The target was sex-regulated protein janus-B from Drosophila melanogaster.

Target sequence: MKMFKSLRLLPHIVSPFQKCYSTDLISLVGVPRVKITKGQNRYLLVNIHTHGFTKYGRVIVRGADVDNHLAVFDSILEELEPEGICAKILGGGRILNEAENKKIKIYGTSRTFGGADHTRTRNILQAWTTYKDFKITVKQ

Starting minibinder sequence: NSKEEMDEFENFYGSVMELLQYLFKNANKFLKDPKRAAEAQRAIKDYMKILQKEYREGMREFRAQ

Co-folded model of the target and the binder:
């Protein structure tokens, strides 16, 4: 992966805003905002933050072709726990990603985690480089 | 592949810039000493210029492939 030469400076730039020695904010911004698969996804909308700077959180979208939303949650924990990143589930639903047609449909709920704000999910997907040209619709 | 690498590069840059803009905008809320807040804001602004230059160079290299 191509890297920024000056990335080594980031901990020094953010250090006045953290009370601990951690590089938690670097780990936090390194988490991809969107991970979904082609086709049918169960998805979760998740707020992530670090112990070192809890006032800054990022909202991420995680989807997979799995049998239940708990499986999506488990994969999120596996991704985030090694980085020391905490997650709060904001709700869930489904994403149909018709990538070949450049269409995404966001709908449904999670029995386990409740319904997500699908408009927020749409805005996040629409801003993501991969999906910026997609037609993204929401159905409750 | 190079398309996925370019997307990852662009999205990472966006994530870092989002954090820096947030800290710049809220520096006075987090740093009670105005002199320290101004110093932090200047450091952020200078660093954002460096990152932006590196971003432009990186994207030029991706597009040349």
């Amino acid at each position: 992966m191509k890297m920024f030469k000056s990335l080594r400076l980031l901990p020094h730039i953010v250090s006045p805003f953290q009370k601990c020695y951690s590089t938690d904010l670097i780990s936090l911004v390194g988490v991809p905002r969107v991970k979904i698969t082609k086709g049918q996804n169960r998805y979760l909308l998740v707020n992530i933050h670090t112990h070192g700077f809890t006032k800054y959180g990022r909202v991420i979208v995680r989807g997979a072709d799995v049998d239940n939303h708990l499986a999506v949650f488990d994969s999120i924990l596996e991704e985030l726990e090694p980085e020391g990143i905490c997650a709060k589930i904001l709700g869930g639903g489904r994403i149909l990603n018709e990538a070949e047609n450049k269409k995404i449909k966001i709908y449904g709920t999670s029995r386990t985690f409740g319904g997500a704000d699908h408009t927020r999910t749409r805005n996040i997907l629409q801003a993501w480089t991969t999906y910026k040209d997609f037609k993204i619709t929401v159905k409750q | 592949n190079s398309k996925e690498e370019m997307d990852e590069f662009e999205n990472f840059y966006g994530s870092v810039m989002e954090l820096l803009q947030y800290l710049f905008k809220n520096a006075n809320k987090f740093l009670k000493d105005p002199k320290r807040a101004a110093e932090a804001q200047r450091a952020i602004k200078d660093y954002m210029k460096i990152l932006q230059k590196e971003y432009r160079e990186g994207m030029r290299e991706f597009r040349a492939q």

All structures here were predicted, and all outcomes came from scoring their interfaces, not from measurement.

Variant 1 made the binder substitutions D7H, L31I, A43Y and Y47D, and predicted affinity fell sharply. No reliable complex emerged, leaving only the old contacts to interpret. Binder Y47 had lain against target S6, L9, L10 and I13, a largely nonpolar patch probably ill suited to aspartate. Binder D7 had hydrogen-bonded to target T130, and binder L31 had touched target P16 and F17, so the blame may have been shared.

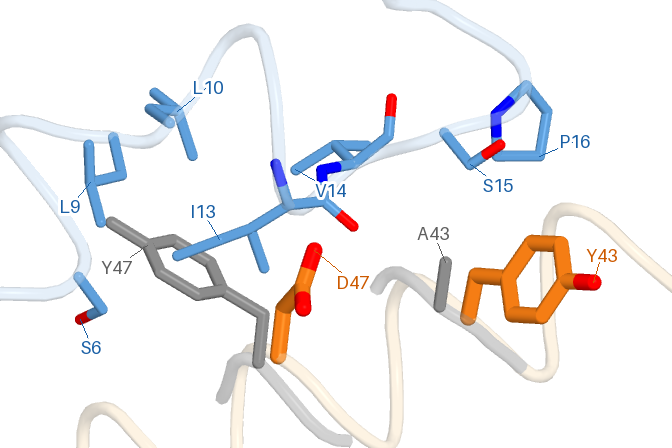
Y47D and A43Y near target L9, L10 and I13, with old side chains gray, new ones orange and target residues blue. Only one of the repeated predictions is pictured each time, with dashes for its possible hydrogen bonds; the text follows the consensus of the predictions, so the two can differ.

Variant 2 paired F12N with Y13M and was far inferior to the start by the score. Both original rings had rested on target F4, with binder F12 also reaching target L7 and G30. The binder could no longer be placed with confidence, perhaps because this aromatic cluster had lost two members at once.

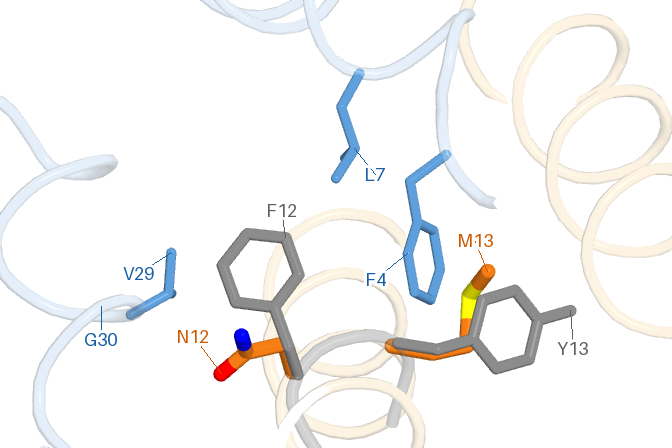
F12N and Y13M beside target F4, L7, V29 and G30.

With F12L, S15D and F30Y in variant 3, the modelled interface deteriorated. The smaller leucine kept target F4 but lost target L7 and G30, while the tyrosine retained the old ring's partners. Binder D15 replaced a hydrogen bond to target R58 with salt bridges to target R33 and R58. Such bridges do not always repay the cost of stripping water from a charge.

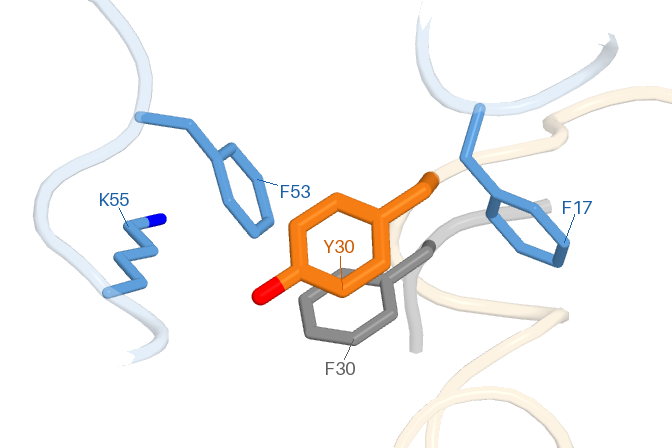
F30Y among target F17, F53 and K55.

Variant 4, I50T with F62Y, was predicted to diminish binding. Binder position 50 only grazed target S6 with either side chain. Binder F62 had leaned on target K2, but the tyrosine found no lasting partner. That lysine also lost its contacts with binder F9 and E61, suggesting a looser hold on the target's N-terminus.

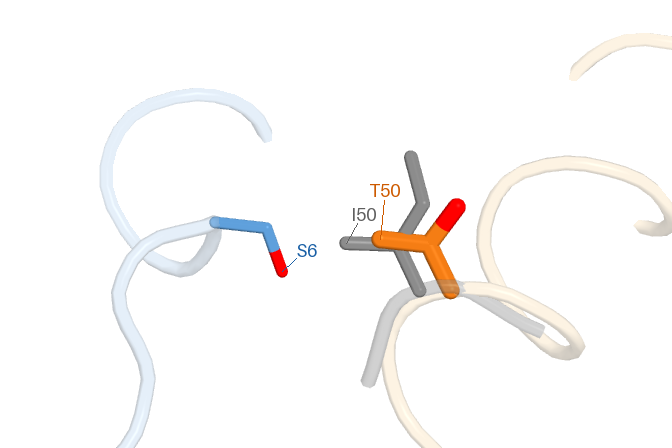
I50T next to target S6.

Variant 5 combined Y22F, A40T, Y47W and E54S, and predicted affinity fell. The new residues at binder positions 22, 40 and 47 kept their packing, although the tyrosines' hydrogen bonds disappeared. Binder E54 had bonded to the backbone of target K5 and S6. The shorter serine retained only a side-chain bond to target S6, a plausible contributor to the decline.

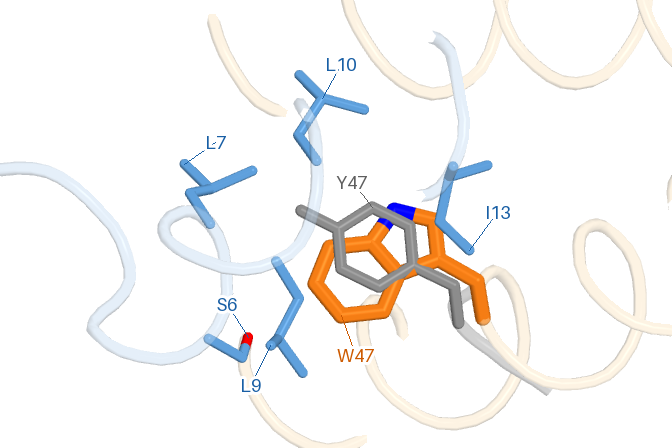
Y47W against target S6, L7, L9, L10 and I13.

N1S, F30Y, I50L and R56E left variant 6 about level with the start. Binder positions 1 and 56 had no stable target contacts before or after. Binder Y30 met target F17, F53 and K55 just as phenylalanine had, and binder L50 settled against target S6 without evident net benefit.

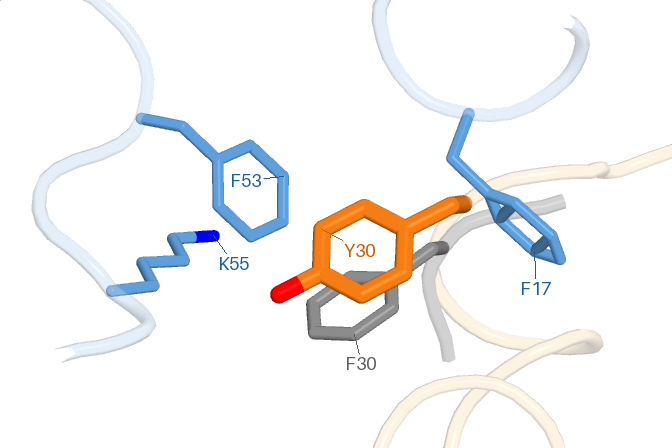
F30Y with target F17, F53 and K55.

Variant 7 introduced N11D, G14K, S15A and Y22F, and predicted affinity rose. Binder D11 kept the asparagine's contacts and added a hydrogen bond to the backbone of target T129. Where glycine had offered no side chain, binder K14 bonded to target T129 and the backbone of target A127. These gains may have outweighed the bonds to target R58 and K55 lost with the hydroxyls at binder positions 15 and 22. All four substitutions were carried forward in the current lead.

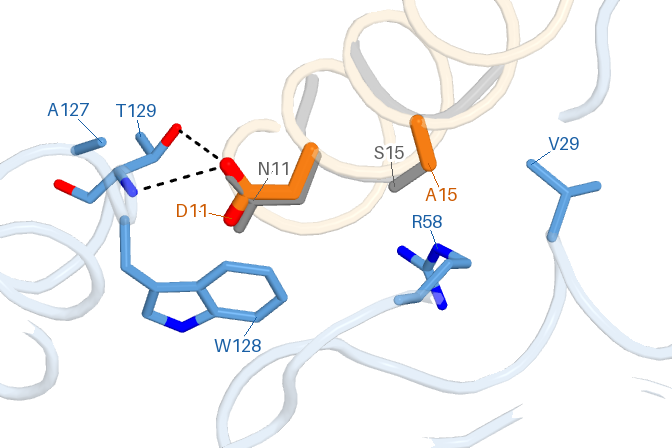
N11D and S15A near target V29, R58, W128 and T129.

Variant 8 applied V16I and F22Y to the current lead, with little change in predicted affinity. The restored hydroxyl again bonded to the backbone of target K55. Binder V16 had nestled against target L10 and V29, whereas isoleucine only brushed target L7, and binder K14 lost its hydrogen bonds. Gains and losses possibly cancelled.

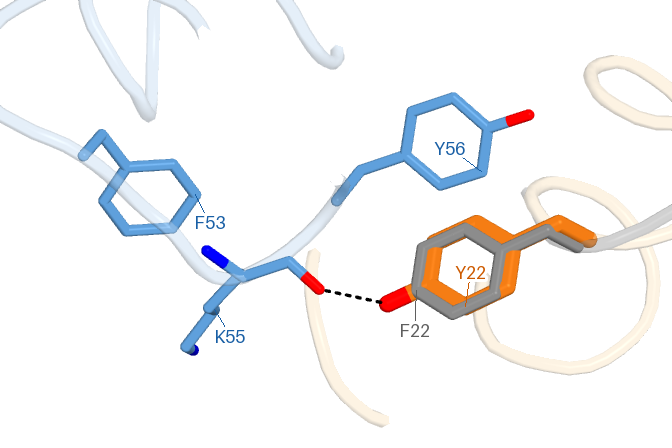
F22Y beside target F53, K55 and Y56.

Variant 9, carrying D7A, D11E and F12L, was comparable to the current lead by the score. The alanine still touched target T129, and the glutamate preserved the aspartate's hydrogen bonds to that residue. Binder L12 again contacted only target F4, so a ring at this position appeared dispensable in this setting.

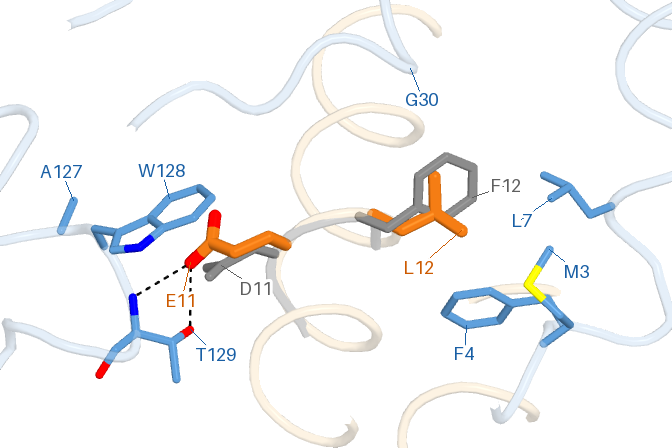
D11E and F12L with target F4, L7, W128 and T129.

In variant 10, D11V, F30I and L31I made the modelled interface deteriorate. Valine, having no polar side-chain atoms, gave up the hydrogen bonds to target T129, and binder K14 lost its bonds too. Binder I30 no longer reached target K55, nor binder I31 target P16. All three new residues branched at the beta carbon, a shape that may also have fitted the helix less well.

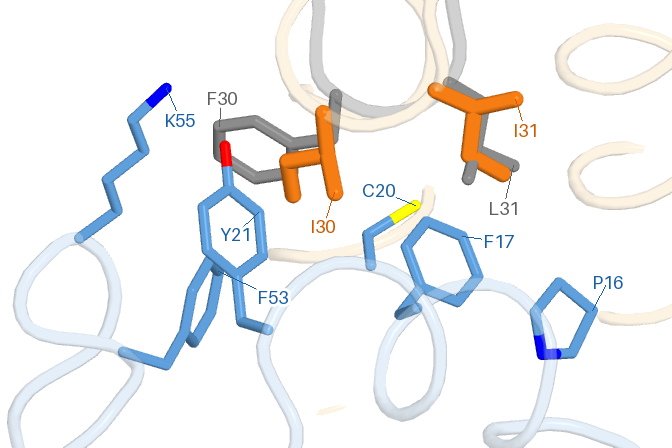
F30I and L31I among target P16, F17, Y21, F53 and K55.

Variant 11 comprised F9W, K14G, A43I and Y55F and was inferior by the score. Returning to glycine removed the bonds to target A127 and T129 and probably made the helix more flexible. The isoleucine, like alanine, scarcely met target I13. Both new rings contacted target M3 and F4, but binder F12, L51 and E54 all lost touch with that phenylalanine, so either region could have been responsible.

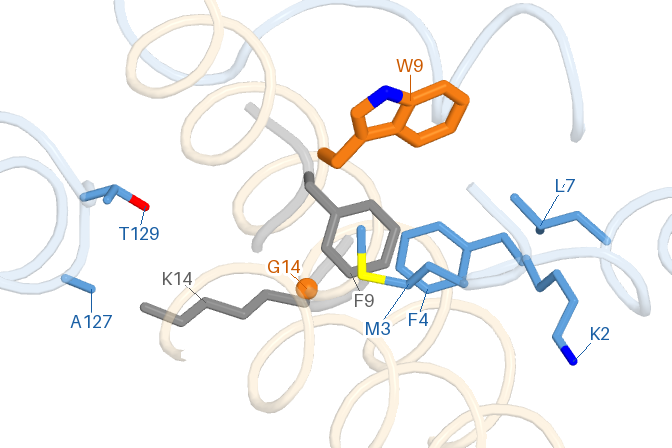
F9W and K14G with target M3, F4, A127 and T129.

K14N, F30Y and A40W in variant 12 left predicted affinity essentially unchanged. Hydrogen bonds from binder positions 11 and 14 vanished, and binder Y30 kept only target F17 and Y21. The large tryptophan may have compensated by reaching target P16 and bonding to the backbone of target I13.

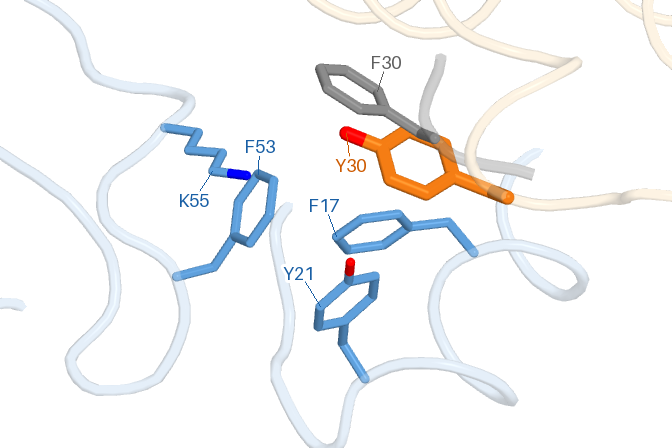
F30Y near target F17, Y21, F53 and K55.

Variant 13, E54L with E61D, was predicted to diminish binding greatly. Binder E54 had hydrogen-bonded to target K5 and S6 at the start of a helix, where exposed backbone amides welcome a carboxylate. Leucine could not accept such bonds and lay against target K2 and M3 instead. The shorter binder D61 also lost the salt bridge to target K2, so the two effects could not be separated.

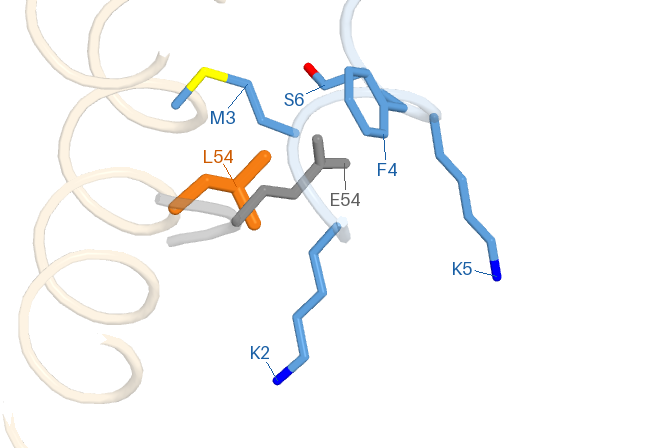
E54L alongside target K2 through S6.

Variant 14 brought D7T, E10N, E18Y and L19V, and predicted affinity fell steeply. Its binding pose was uncertain. In the current lead, binder E18 had formed a salt bridge with target R33, and binder L19 had sat among target L25, V29 and Y56. Removing the charge while shortening the nonpolar side chain plausibly undermined the middle of the first helix's contact surface.

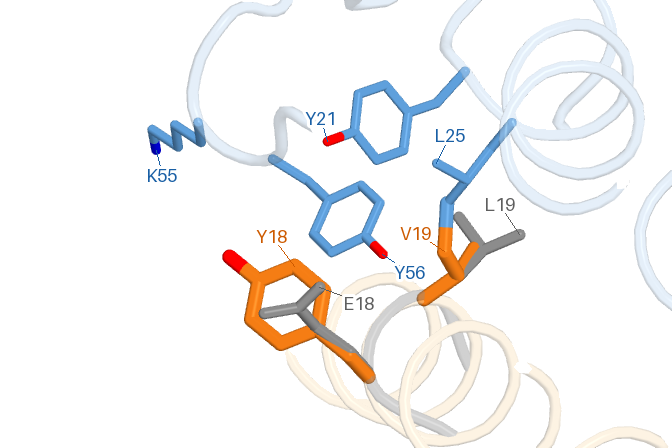
L19V and E18Y near target Y21, L25, K55 and Y56, with the old binder laid onto the new pose.

Variant 15, F30L with Y47F, was predicted to boost binding. Leucine retained the contacts with target F17, Y21, F53 and K55. Phenylalanine stayed on target S6, L9, L10 and I13 while giving up the tyrosine's backbone hydrogen bond. The contacts did not explain the gain, though a hydroxyl may have been costly to bury in that greasy patch. Both substitutions entered the current lead.

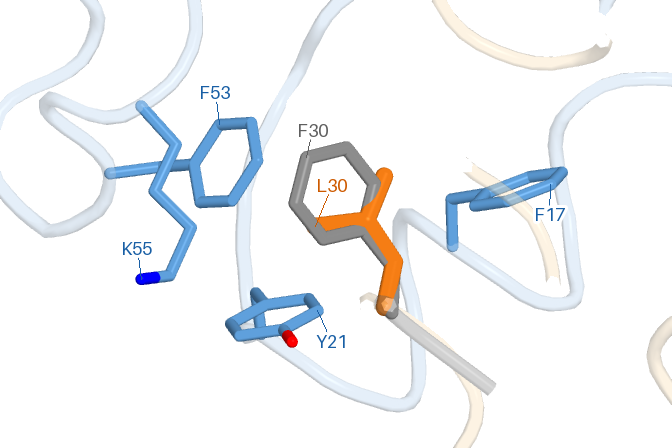
F30L among target F17, Y21, F53 and K55.

With E10M, F12K and A43E in variant 16, the modelled interface improved slightly. Binder position 10 remained peripheral, and binder K12 kept the contacts with target F4 and L7, presumably through its hydrocarbon stem. Where alanine had only skimmed target I13, binder E43 hydrogen-bonded to target H12. Binder D7 also gained bonds to target W128 and T129, while binder D11 lost one to the latter. No single change could be credited, and this variant became the current lead.

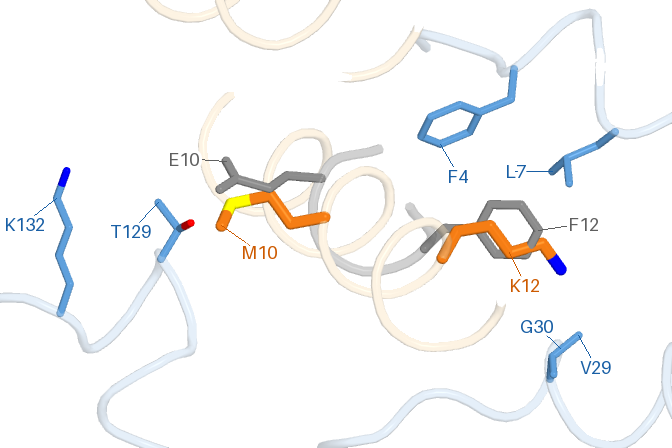
F12K and E10M with target F4, L7, T129 and K132.

Variant 17 tested D7I and L51Y, and predicted affinity held roughly steady. Isoleucine preserved packing on target W128 and T129 without the aspartate's hydrogen bonds, and tyrosine met target F4 and L7 as leucine had. The lost bonds may have been worth little, or were offset by new packing elsewhere, including on target L10 and I13.

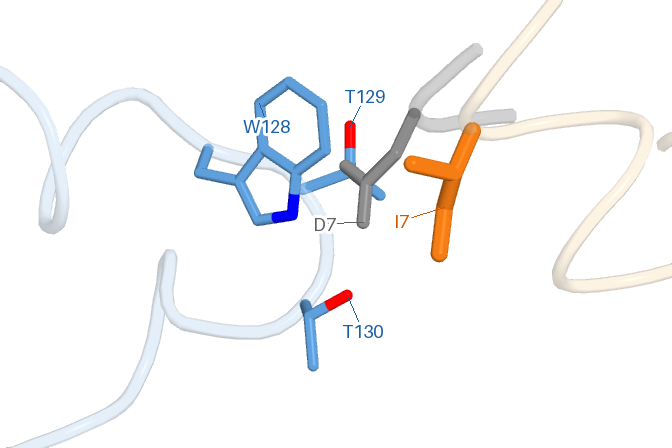
D7I beside target W128, T129 and T130.

Variant 18, with E8I, E18R, F47N and F62Y, was inferior to the current lead by the score. Arginine turned the salt bridge with target R33 into a meeting of like charges. Binder F47 had spanned target S6, L7, L9, L10 and I13, but the small, polar asparagine reached only the last. Both changes probably hurt. Binder position 8 also lost target M1, while binder position 62 stayed marginal.

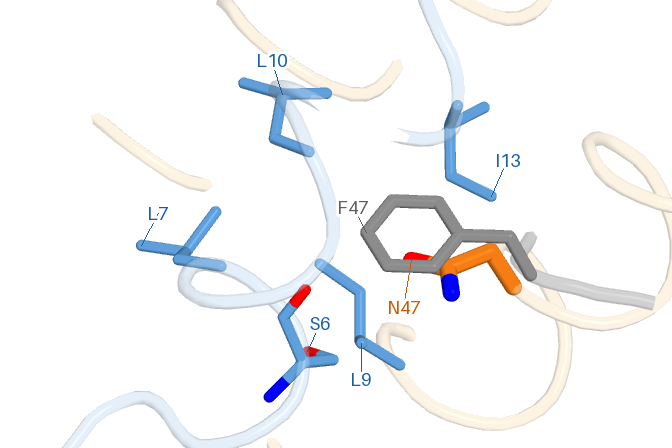
F47N against target S6, L7, L9, L10 and I13.

The best design overall was variant 16, far superior to the start by the score. It carried E10M, N11D, F12K, G14K, S15A, Y22F, F30L, A43E and Y47F.

Final sequence: NSKEEMDEFMDKYKAVMELLQFLFKNANKLLKDPKRAAEAQREIKDFMKILQKEYREGMREFRAQ

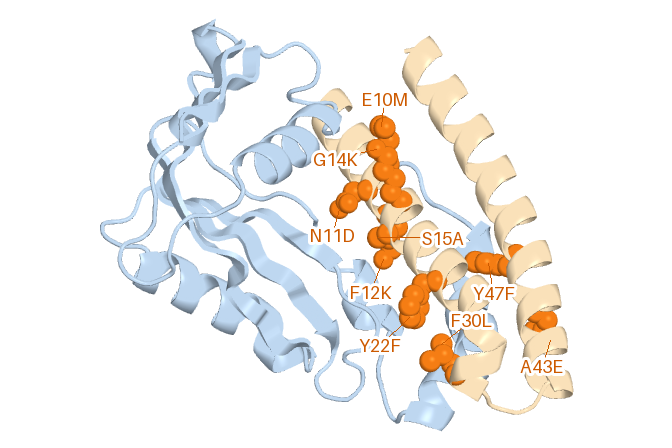
The final complex, with the target pale blue, the binder pale orange and side chains that differ from the start as orange spheres.

The predictions favored a binder whose two helices presented a broad nonpolar face. Phenylalanine at binder position 47 covered target L7, L9, L10 and I13. Leucines at binder positions 19, 23, 30 and 31, with a ring at 22, covered the surface around target F17, L25 and Y56. Binder F9, Y13, L51 and Y55 surrounded target F4, helped by a side chain with ample hydrocarbon at position 12, even lysine.

Around this face, the predictions favored binder glutamates at 54, for the backbone of target K5 and S6, and at 18, for target R33. An acid at binder position 11 and lysine at 14 accompanied a gain, while position 7 tolerated nonpolar replacements. Because substitutions always came in groups, these preferences remained inferences. The choices to avoid were those seen in designs with lower predicted affinity: small polar residues at binder positions 12 or 47, loss of the carboxylate at 18 or 54, and a shortened side chain at 19.